# Designing a minibinder for a Ruminococcus helix-turn-helix protein

The target is a sigma factor-like helix-turn-helix DNA-binding protein from Ruminococcus.

Target sequence: MTLEQMETSAWLNRAFYKDKKVRALRSLLERDRARAQGLTVNHGGVDKGRSDSRGNGVEAAMQICAETSEAYDKALCEYNAMRREVSQVINGMRDDELEAIFIYRYLDGLSMEEIAERMHYDRSTIQRKHKAGLEKVATQCNTMPLHATAQV

Starting binder sequence: SDEEIEEKKAALARLIDRAEYEIKKSNADDDDIEILYDMIKLGKKLLKNGTLDELERIIKALLVMLDINFDDSFFKEILSRN

Predicted structure:
């Protein structure tokens, strides 16, 4: 692969990474909410004047939920923006077959084997078409290496 | 400048070593591992004769791919909140 193809692949994969982040935060938020709800049920129903530390525990759990909810909303916004940008780059290709491969790979997260099965190709054929598609995206699109965001 | 180039070469060499280590220890997606090996191969060539621009670009691309497949510091933080 060329440096331009490597940069293009890394940039396209950022939508998938943001999707992983959104899913992880959604799961964490569900757990945080369940924990806070369990504390509320255990204390709100029976705990009247038992311990002043109960209020601190519920407040702490609610604060964690709020922080996780804010992180989730931010991650979801970033994912939606990145997904739209990746979709526009893919739709800008003038090759229906390459568009399907790239949608499967970078938006749906399928393996090259799974793509090959769906499109009735050998895996090696999908890999070659993927590399050609990376070159096409790198040359036709203004999505420059500047969109690679990792810092050292 | 030559000083900046040597700094980026040192950073790239460390990233290549990390990538080779992580690949050996991981069952990450085989398709991403193939891309990582191609990046390592090009990275080793650029250690010898890479321009500053090429070194910066391969470093950024390699970091993104490593973060996707092996760096789970965000996910470790999430899991530790149990």
């Amino acid at each position: 692969m060329t440096l331009e193809q490597m940069e293009t692949s890394a940039w396209l994969n950022r939508a998938f990474y943001k999707d992983k982040k959104v899913r992880a935060l959604r799961s964490l938020l569900e757990r945080d909410r369940a924990r806070a709800q369990g504390l509320t049920v255990n204390h709100g129903g029976v705990d009247k004047g038992r311990s002043d530390s109960r209020g601190n525990g519920v407040e702490a759990a609610m604060q964690i939920c709020a922080e996780t909810s804010e992180a989730y909303d931010k991650a979801l916004c970033e994912y939606n923006a990145m997904r739209r940008e990746v979709s526009q780059v893919i739709n800008g290709m003038r090759d229906d077959e390459l568009e399907a491969i790239f949608i499967y790979r970078y938006l749906d997260g399928l393996s090259m084997e799974e793509i090959a099965e769906r499109m009735h190709y050998d895996r090696s054929t999908i890999q070659r078409k993927h590399k050609a598609g990376l070159e096409k995206v790198a040359t036709q699109c203004n999505t420059m290496p500047l969109h690679a965001t990792a810092q050292v | 400048s030559d000083e900046e180039i040597e700094e980026k070469k040192a950073a790239l060499a460390r990233l290549i070593d990390r990538a080779e280590y992580e690949i050996k220890k991981s069952n990450a997606d085989d398709d991403d591992i193939e891309i990582l090996y191609d990046m390592i191969k090009l990275g080793k060539k650029l250690l010898k004769n890479g321009t500053l621009d090429e070194l910066e670009r391969i470093i950024k691309a390699l970091l993104v791919m490593l973060d996707i497949n092996f760096d789970d510091s965000f996910f470790k933080e999430i899991l530790s909140r149990n």

All structures and effects here come from a prediction model, and real binding may differ.

## Trial 1: Phe74Trp

Is binding lower or higher after Phe74Trp?

Prediction: Essentially the same. On the binder's fourth helix, Phe74 rests against target Lys21 and Leu25. The larger tryptophan finds no lasting contact, suggesting that this packing is dispensable. The starting design remains the parent, the best design so far, on which each trial builds.

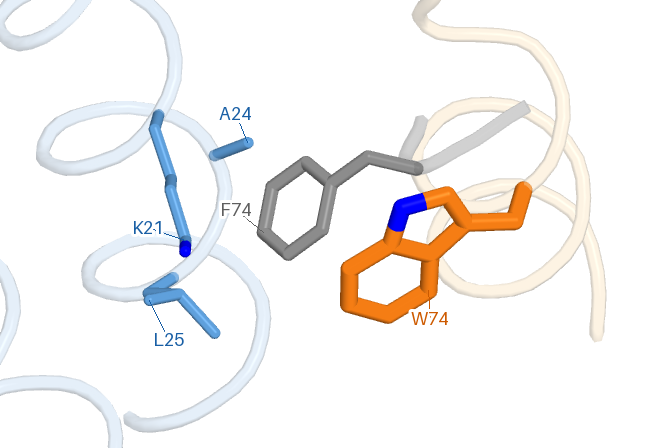
Phe74Trp near target Lys21, Ala24 and Leu25, with the old side chain gray, the new orange and target residues blue. Only one of the repeated predictions is pictured each time, with dashes for its possible hydrogen bonds; the description keeps to bonds found in a majority of the models.

## Trial 2: Ala11Gly/Arg57Tyr/Phe74Met/Ile78Thr

Would Ala11Gly/Arg57Tyr/Phe74Met/Ile78Thr be worth keeping?

Prediction: No, binding declines sharply. The model cannot place this variant confidently. In the parent, Arg57 on helix 3 forms salt bridges with target Glu4 and Glu7, which neutral tyrosine cannot replace. Threonine also offers less hydrophobic surface than Ile78, and glycine may loosen helix 1, so the cause is unresolved.

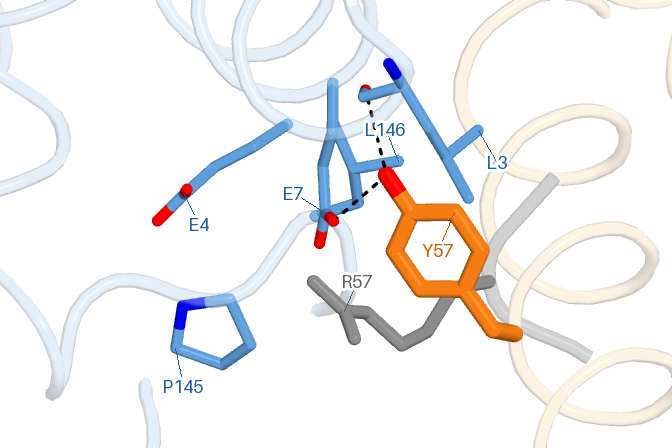
Arg57Tyr beside target Leu3, Glu4 and Glu7.

## Trial 3: Ala61Met

How does Ala61Met compare with the parent?

Prediction: It probably underperforms. Ala61, on helix 3, sits against target Glu7. Methionine also reaches Leu3 and Met6, but the binder shifts: its Asp29 loses target Arg105, and its Asp31 loses target Met112. A small side chain here apparently lets the rest of the interface settle.

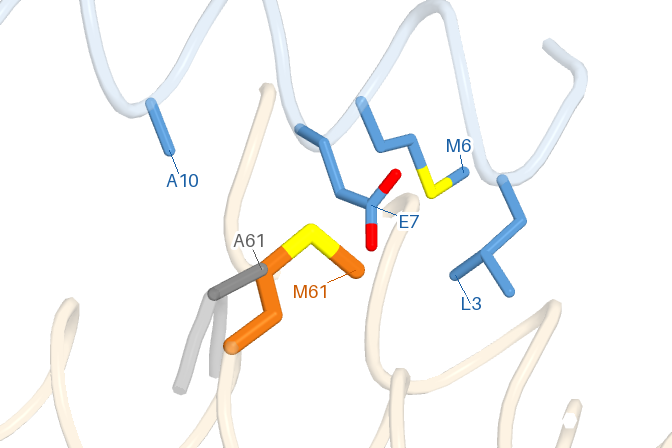
Ala61Met among target Leu3, Met6, Glu7 and Ala10.

## Trial 4: Phe74Glu

Does Phe74Glu favor binding or disfavor it?

Prediction: Neither, it seems. Glutamate gives up the ring's contacts and forms no steady salt bridge with target Lys21. The binder moves, parting its Phe75 from target Ala24 and its Ile78 from target Leu28. Position 74 again looks tolerant, but the parent stays.

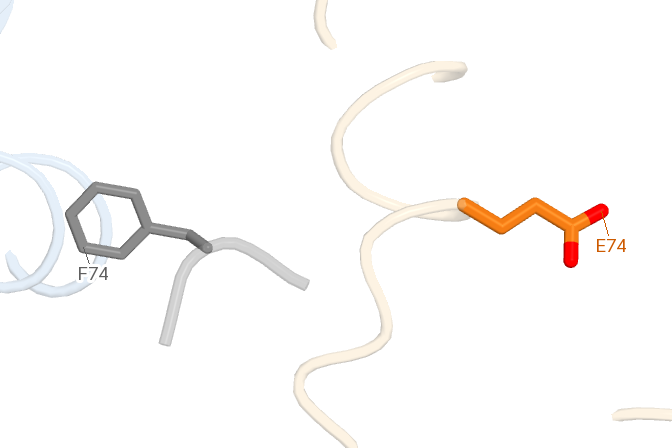
Phe74Glu, with the old binder overlaid on the new pose.

## Trial 5: Arg57Trp/Leu63Glu/Ile68Trp/Ile78Glu

Does Arg57Trp/Leu63Glu/Ile68Trp/Ile78Glu raise or lower binding?

Prediction: It lowers it greatly. No reliable binding position emerges. Besides removing Arg57's charge, the changes add bulk where Ile68 meets target Asn13 and Tyr17, and charge where Ile78 meets target Ala24 and Leu28. Leu63 has no stable target contact. Any of them could contribute.

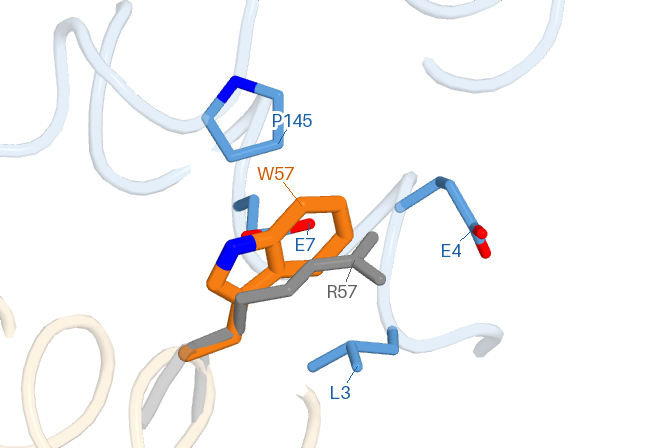
Arg57Trp overlaid on the parent's pose, near target Leu3, Glu4 and Glu7.

## Trial 6: Phe75Ala

Is Phe75Ala worth adopting?

Prediction: No, binding weakens. Phe75, on helix 4, covers target Lys20 and Ala24, and alanine holds neither. The binder shifts, and its Phe74 and Ala61 also lose their contacts. This ring seems to matter more than its neighbor in seating the binder.

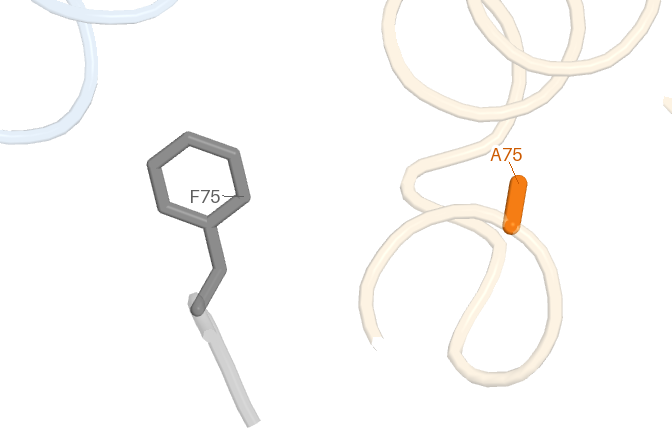
Phe75Ala, with the old binder overlaid on the new pose.

## Trial 7: Asn82Gln

How does Asn82Gln measure up to the parent?

Prediction: It probably matches it. The binder's last residue only grazes target Arg31 and Arg35, before and after. A slightly longer amide offers little new chemistry, and the parent is retained.

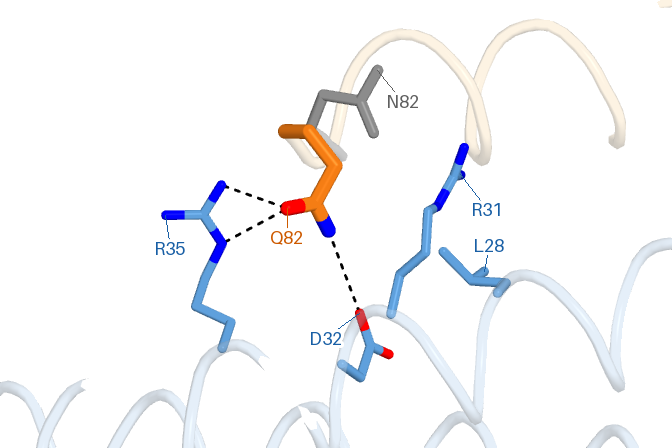
Asn82Gln near target Leu28, Arg31, Asp32 and Arg35.

## Trial 8: Arg57Phe

Does Arg57Phe help binding or hinder it?

Prediction: It hinders it severely. This change alone leaves the binder without a convincing placement. Arginine lies against target Leu3 while pairing with Glu4 and Glu7. Phenylalanine could suit the leucine but offers the acids no charge, which likely explains the loss.

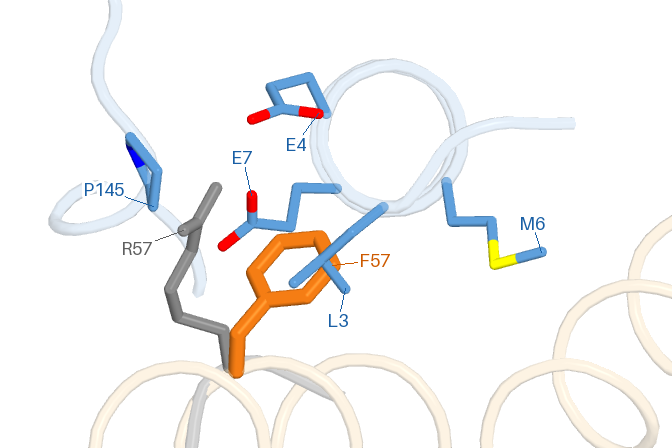
Arg57Phe overlaid on the parent's pose, near target Leu3, Glu4 and Glu7.

## Trial 9: Asp29Tyr/Glu34Phe/Met65Tyr/Asn82Arg

Is binding weaker or stronger with Asp29Tyr/Glu34Phe/Met65Tyr/Asn82Arg?

Prediction: Weaker. Arg82 gains a salt bridge with target Asp32 and contacts with Leu28 and Arg31. However, Tyr29 loses the bridge to target Arg105, and Tyr65 leaves target Ala10. Phe34 touches target Arg123 but lacks glutamate's bridge to it and hydrogen bond to Gln127. These losses apparently outweigh the gains.

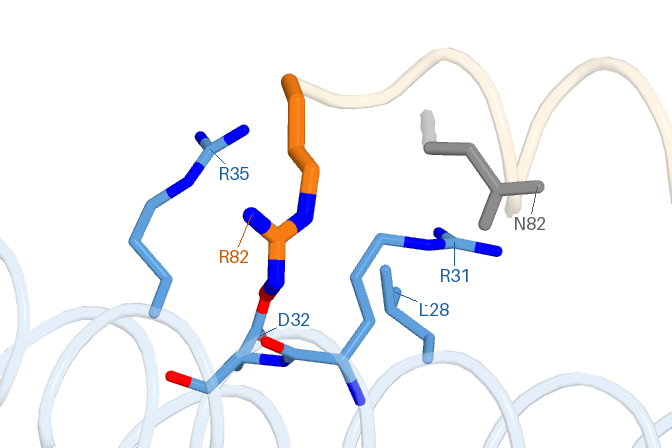
Asn82Arg near target Leu28, Arg31, Asp32 and Arg35, with the old binder overlaid on the new pose.

## Trial 10: Arg57Glu

Would Arg57Glu be worth carrying forward?

Prediction: No, binding falls steeply. The model finds no dependable arrangement for the pair. Reversing the charge would put an acid beside target Glu4 and Glu7, presumably turning attraction into repulsion.

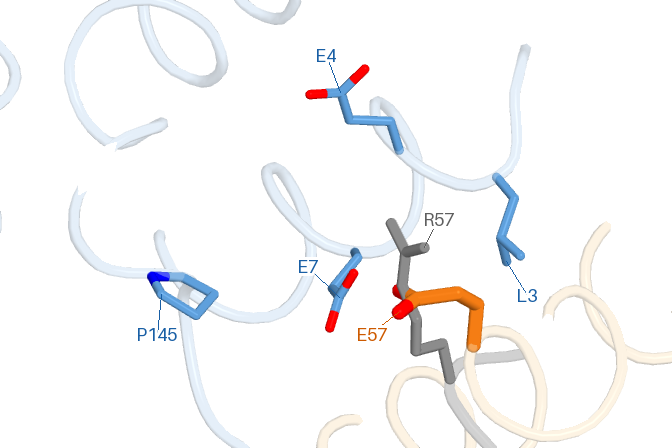
Arg57Glu beside target Leu3, Glu4 and Glu7.

## Trial 11: Arg57Leu

How does Arg57Leu fare against the parent?

Prediction: It probably does far worse. Placement is again uncertain. Leucine suits helices and is smaller than phenylalanine, so neither helix disruption nor bulk is a likely cause. What these substitutions share is the loss of arginine's long reach and positive charge.

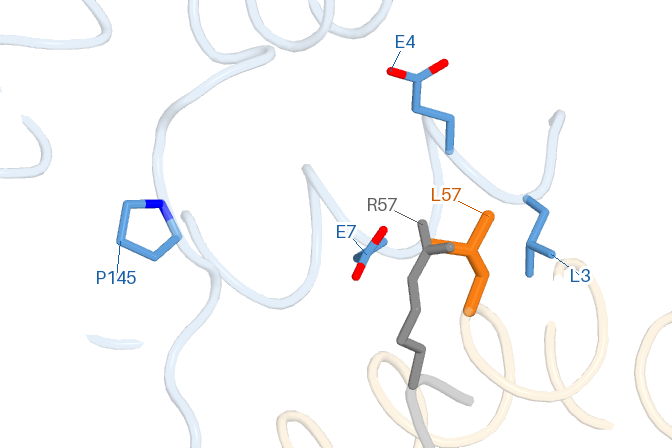
Arg57Leu beside target Leu3, Glu4 and Glu7.

## Trial 12: Asp32Tyr/Ile35Tyr/Asp38Trp/Lys60Asp

Does Asp32Tyr/Ile35Tyr/Asp38Trp/Lys60Asp favor binding or disfavor it?

Prediction: It strongly disfavors it. No well-defined complex results. Binder Asp32's salt bridge to target Arg105 is removed, and large rings replace Ile35 and Asp38, which skim the target around Met1. Lys60 has no lasting target contact. Lost charge pairing and crowding along helix 2 are both plausible causes.

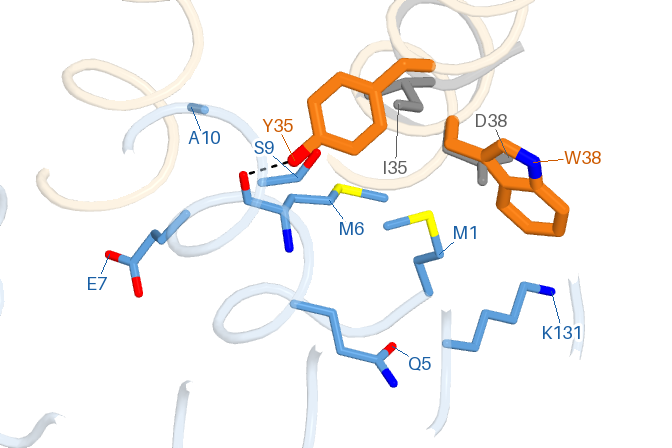
Ile35Tyr and Asp38Trp near target Met1, Met6 and Ser9.

## Trial 13: Asp31His/Arg57Met/Ile68Thr/Ile78Trp

Does binding rise or fall with Asp31His/Arg57Met/Ile68Thr/Ile78Trp?

Prediction: It falls a long way. The binder's position becomes unclear. In the parent, Asp31 on helix 2 pairs with target Arg123 and hydrogen bonds to the Met112 backbone. Histidine lacks its negative charge, but Arg57 and the packing isoleucines change too, so its effect cannot be separated.

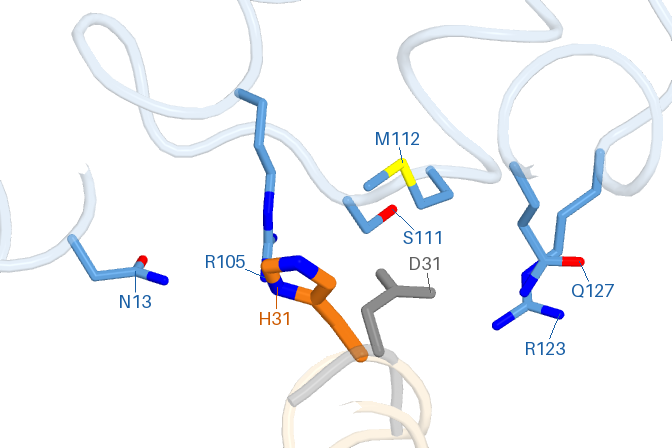
Asp31His overlaid on the parent's pose, near target Met112 and Arg123.

## Trial 14: Met39Thr/Phe74Val/Ile78Leu/Arg81Trp

Is Met39Thr/Phe74Val/Ile78Leu/Arg81Trp worth keeping?

Prediction: No, binding declines. Thr39 still touches target Met6, but the new helix 4 residues all lose their hold on the surface from target Lys21 to Leu28. The binder shifts, also breaking its Asp29 bridge to target Arg105. Since position 74 tolerated other changes, the remaining ones or their combination seem likelier causes.

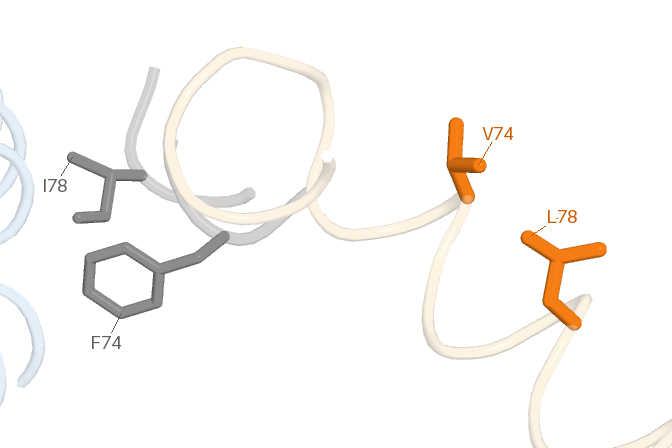
Ile78Leu and Phe74Val, with the old binder overlaid on the new pose.

## Trial 15: Asp31Glu/Met39Gln/Val64Leu/Ile78Val

How does Asp31Glu/Met39Gln/Val64Leu/Ile78Val compare with the parent?

Prediction: It probably falls far short. These changes look mild, yet the model cannot settle on a fit. Glutamate may overreach Asp31's hydrogen bond to target Met112, and leucine may crowd target Ala10. Glutamine adds polarity beside target Met6, while valine reaches less far toward Leu28. None is tested alone.

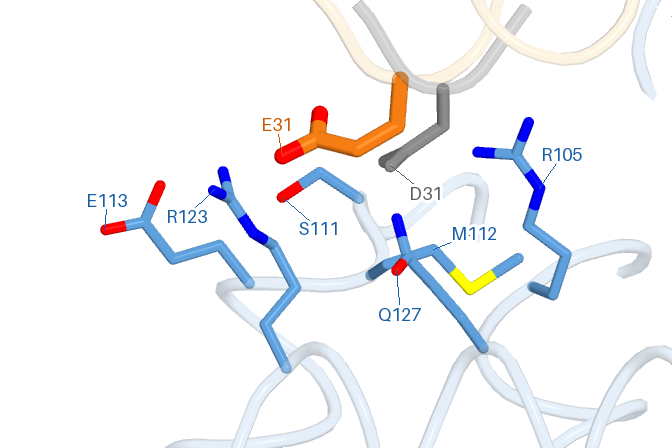
Asp31Glu near target Arg105, Met112 and Arg123.

## Trial 16: Asp29Glu/Asp32Asn/Arg57Trp/Ile59Ala

Does Asp29Glu/Asp32Asn/Arg57Trp/Ile59Ala help or hurt binding?

Prediction: It hurts it greatly. There is no trustworthy placement. Losing Arg57 could be enough, judging by the single changes there. Asparagine also removes a charge that pairs with target Arg105, whereas Glu29 keeps one. Ile59 has no steady target contact but may support the fold.

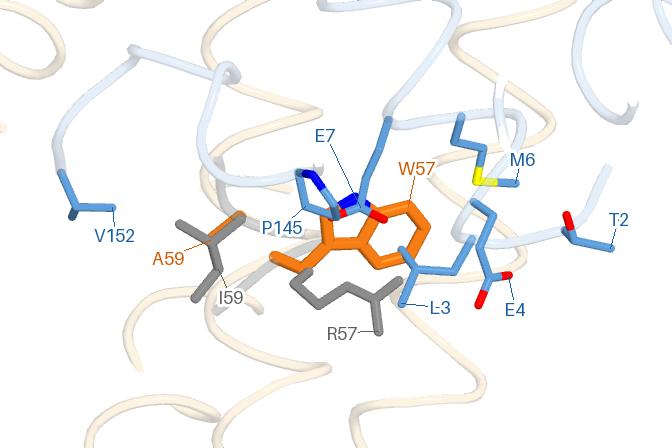
Arg57Trp and Ile59Ala overlaid on the parent's pose, with target Leu3, Glu4 and Glu7.

## Trial 17: Asp29His/Ile58Thr/Leu63Phe/Ile68Leu

Is binding lower or higher after Asp29His/Ile58Thr/Leu63Phe/Ile68Leu?

Prediction: Lower. His29 loses the salt bridge to target Arg105, and Thr58 only brushes target Leu3, where isoleucine packed. Leu68 preserves contact with target Asn13 and Tyr17, and position 63 still makes none. The changes at 29 and 58 are the likelier explanation.

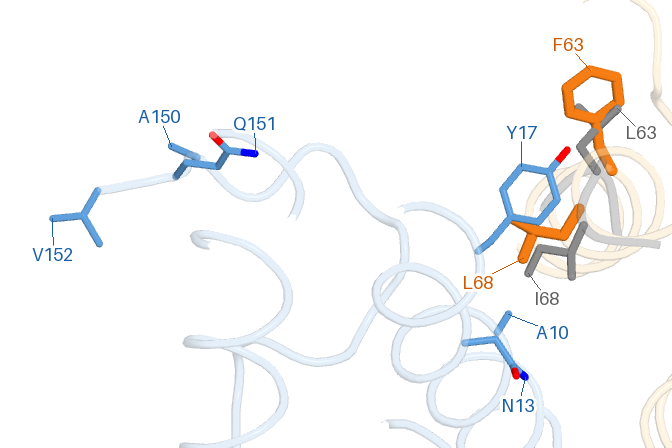
Ile68Leu and Leu63Phe, with target Ala10, Asn13 and Tyr17.

## Trial 18: Ile35Met

Would Ile35Met be worth adopting?

Prediction: Yes, binding improves. Ile35, on helix 2, makes only glancing contact with target Met1 and Ser9. Methionine nestles against Met1, probably because its longer, flexible chain closes the gap. This variant becomes the parent.

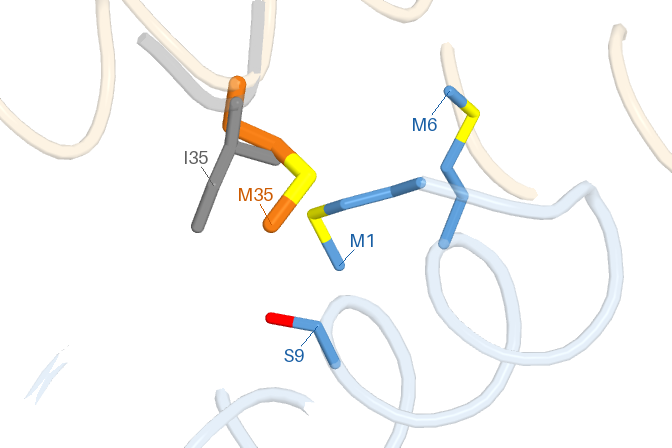
Ile35Met near target Met1, Met6 and Ser9.

## Trial 19: Asp17Ser/Asp29Glu/Asp30Lys/Met35Leu

How does Asp17Ser/Asp29Glu/Asp30Lys/Met35Leu compare with the new parent?

Prediction: It probably outperforms it. Glu29 keeps the bridge to target Arg105, Leu35 keeps the packing against target Met1, and binder Met65 gains contact with target Asn13. Position 17 still has no stable target contact, and Lys30 brings a positive charge near target Arg123, normally a drawback. The contacts do not fully explain the gain, and the changes are kept as a group.

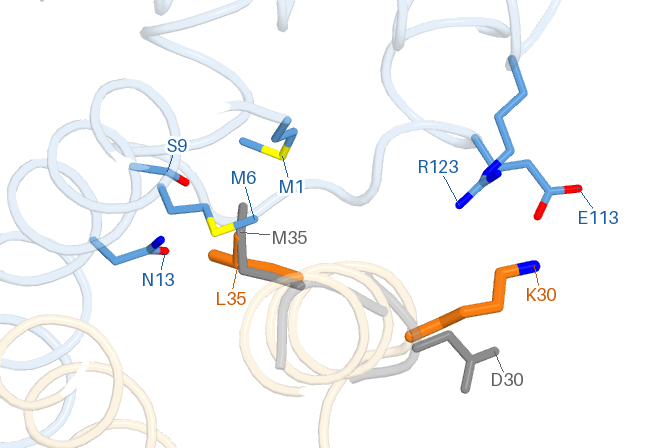
Met35Leu and Asp30Lys, with target Met1, Met6, Glu113 and Arg123.

## What the target wants from a binder

The best design is the trial 19 variant, Asp17Ser/Asp29Glu/Asp30Lys/Ile35Leu relative to the start. Its modelled interface is confident, and its predicted binding is far better than the starting design's.

Final sequence: SDEEIEEKKAALARLISRAEYEIKKSNAEKDDIELLYDMIKLGKKLLKNGTLDELERIIKALLVMLDINFDDSFFKEILSRN

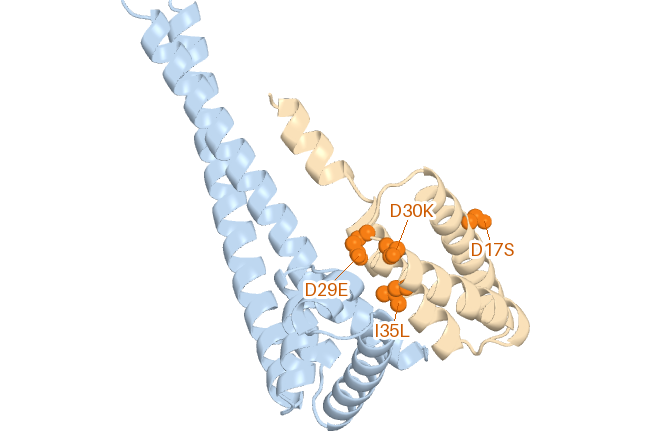
The final complex, with the target pale blue, the binder pale orange and side chains that differ from the start as orange spheres.

The predictions favor charges matched to the target. The clearest need is binder Arg57, which in the final design pairs with target Glu7 and lies against Leu3. They also favor acids at binder positions 29, 31, 32 and 34, facing target Arg105 and Arg123, although these were only changed in groups.

Hydrophobic packing carries the rest. The model favors methionine or leucine at binder position 35 against target Met1, a small Ala61 against Glu7, and the Phe75 ring near Lys20 and Ala24. Binder Met39, Leu42, Ile58, Val64, Met65, Ile68 and Ile78 cover the target surface from Leu3 to Leu28, though none was tested individually. Positions 74 and 82 appear more forgiving.

The predictions argue against replacing Arg57, enlarging Ala61, trimming Phe75, or removing the acids that face the target's arginines.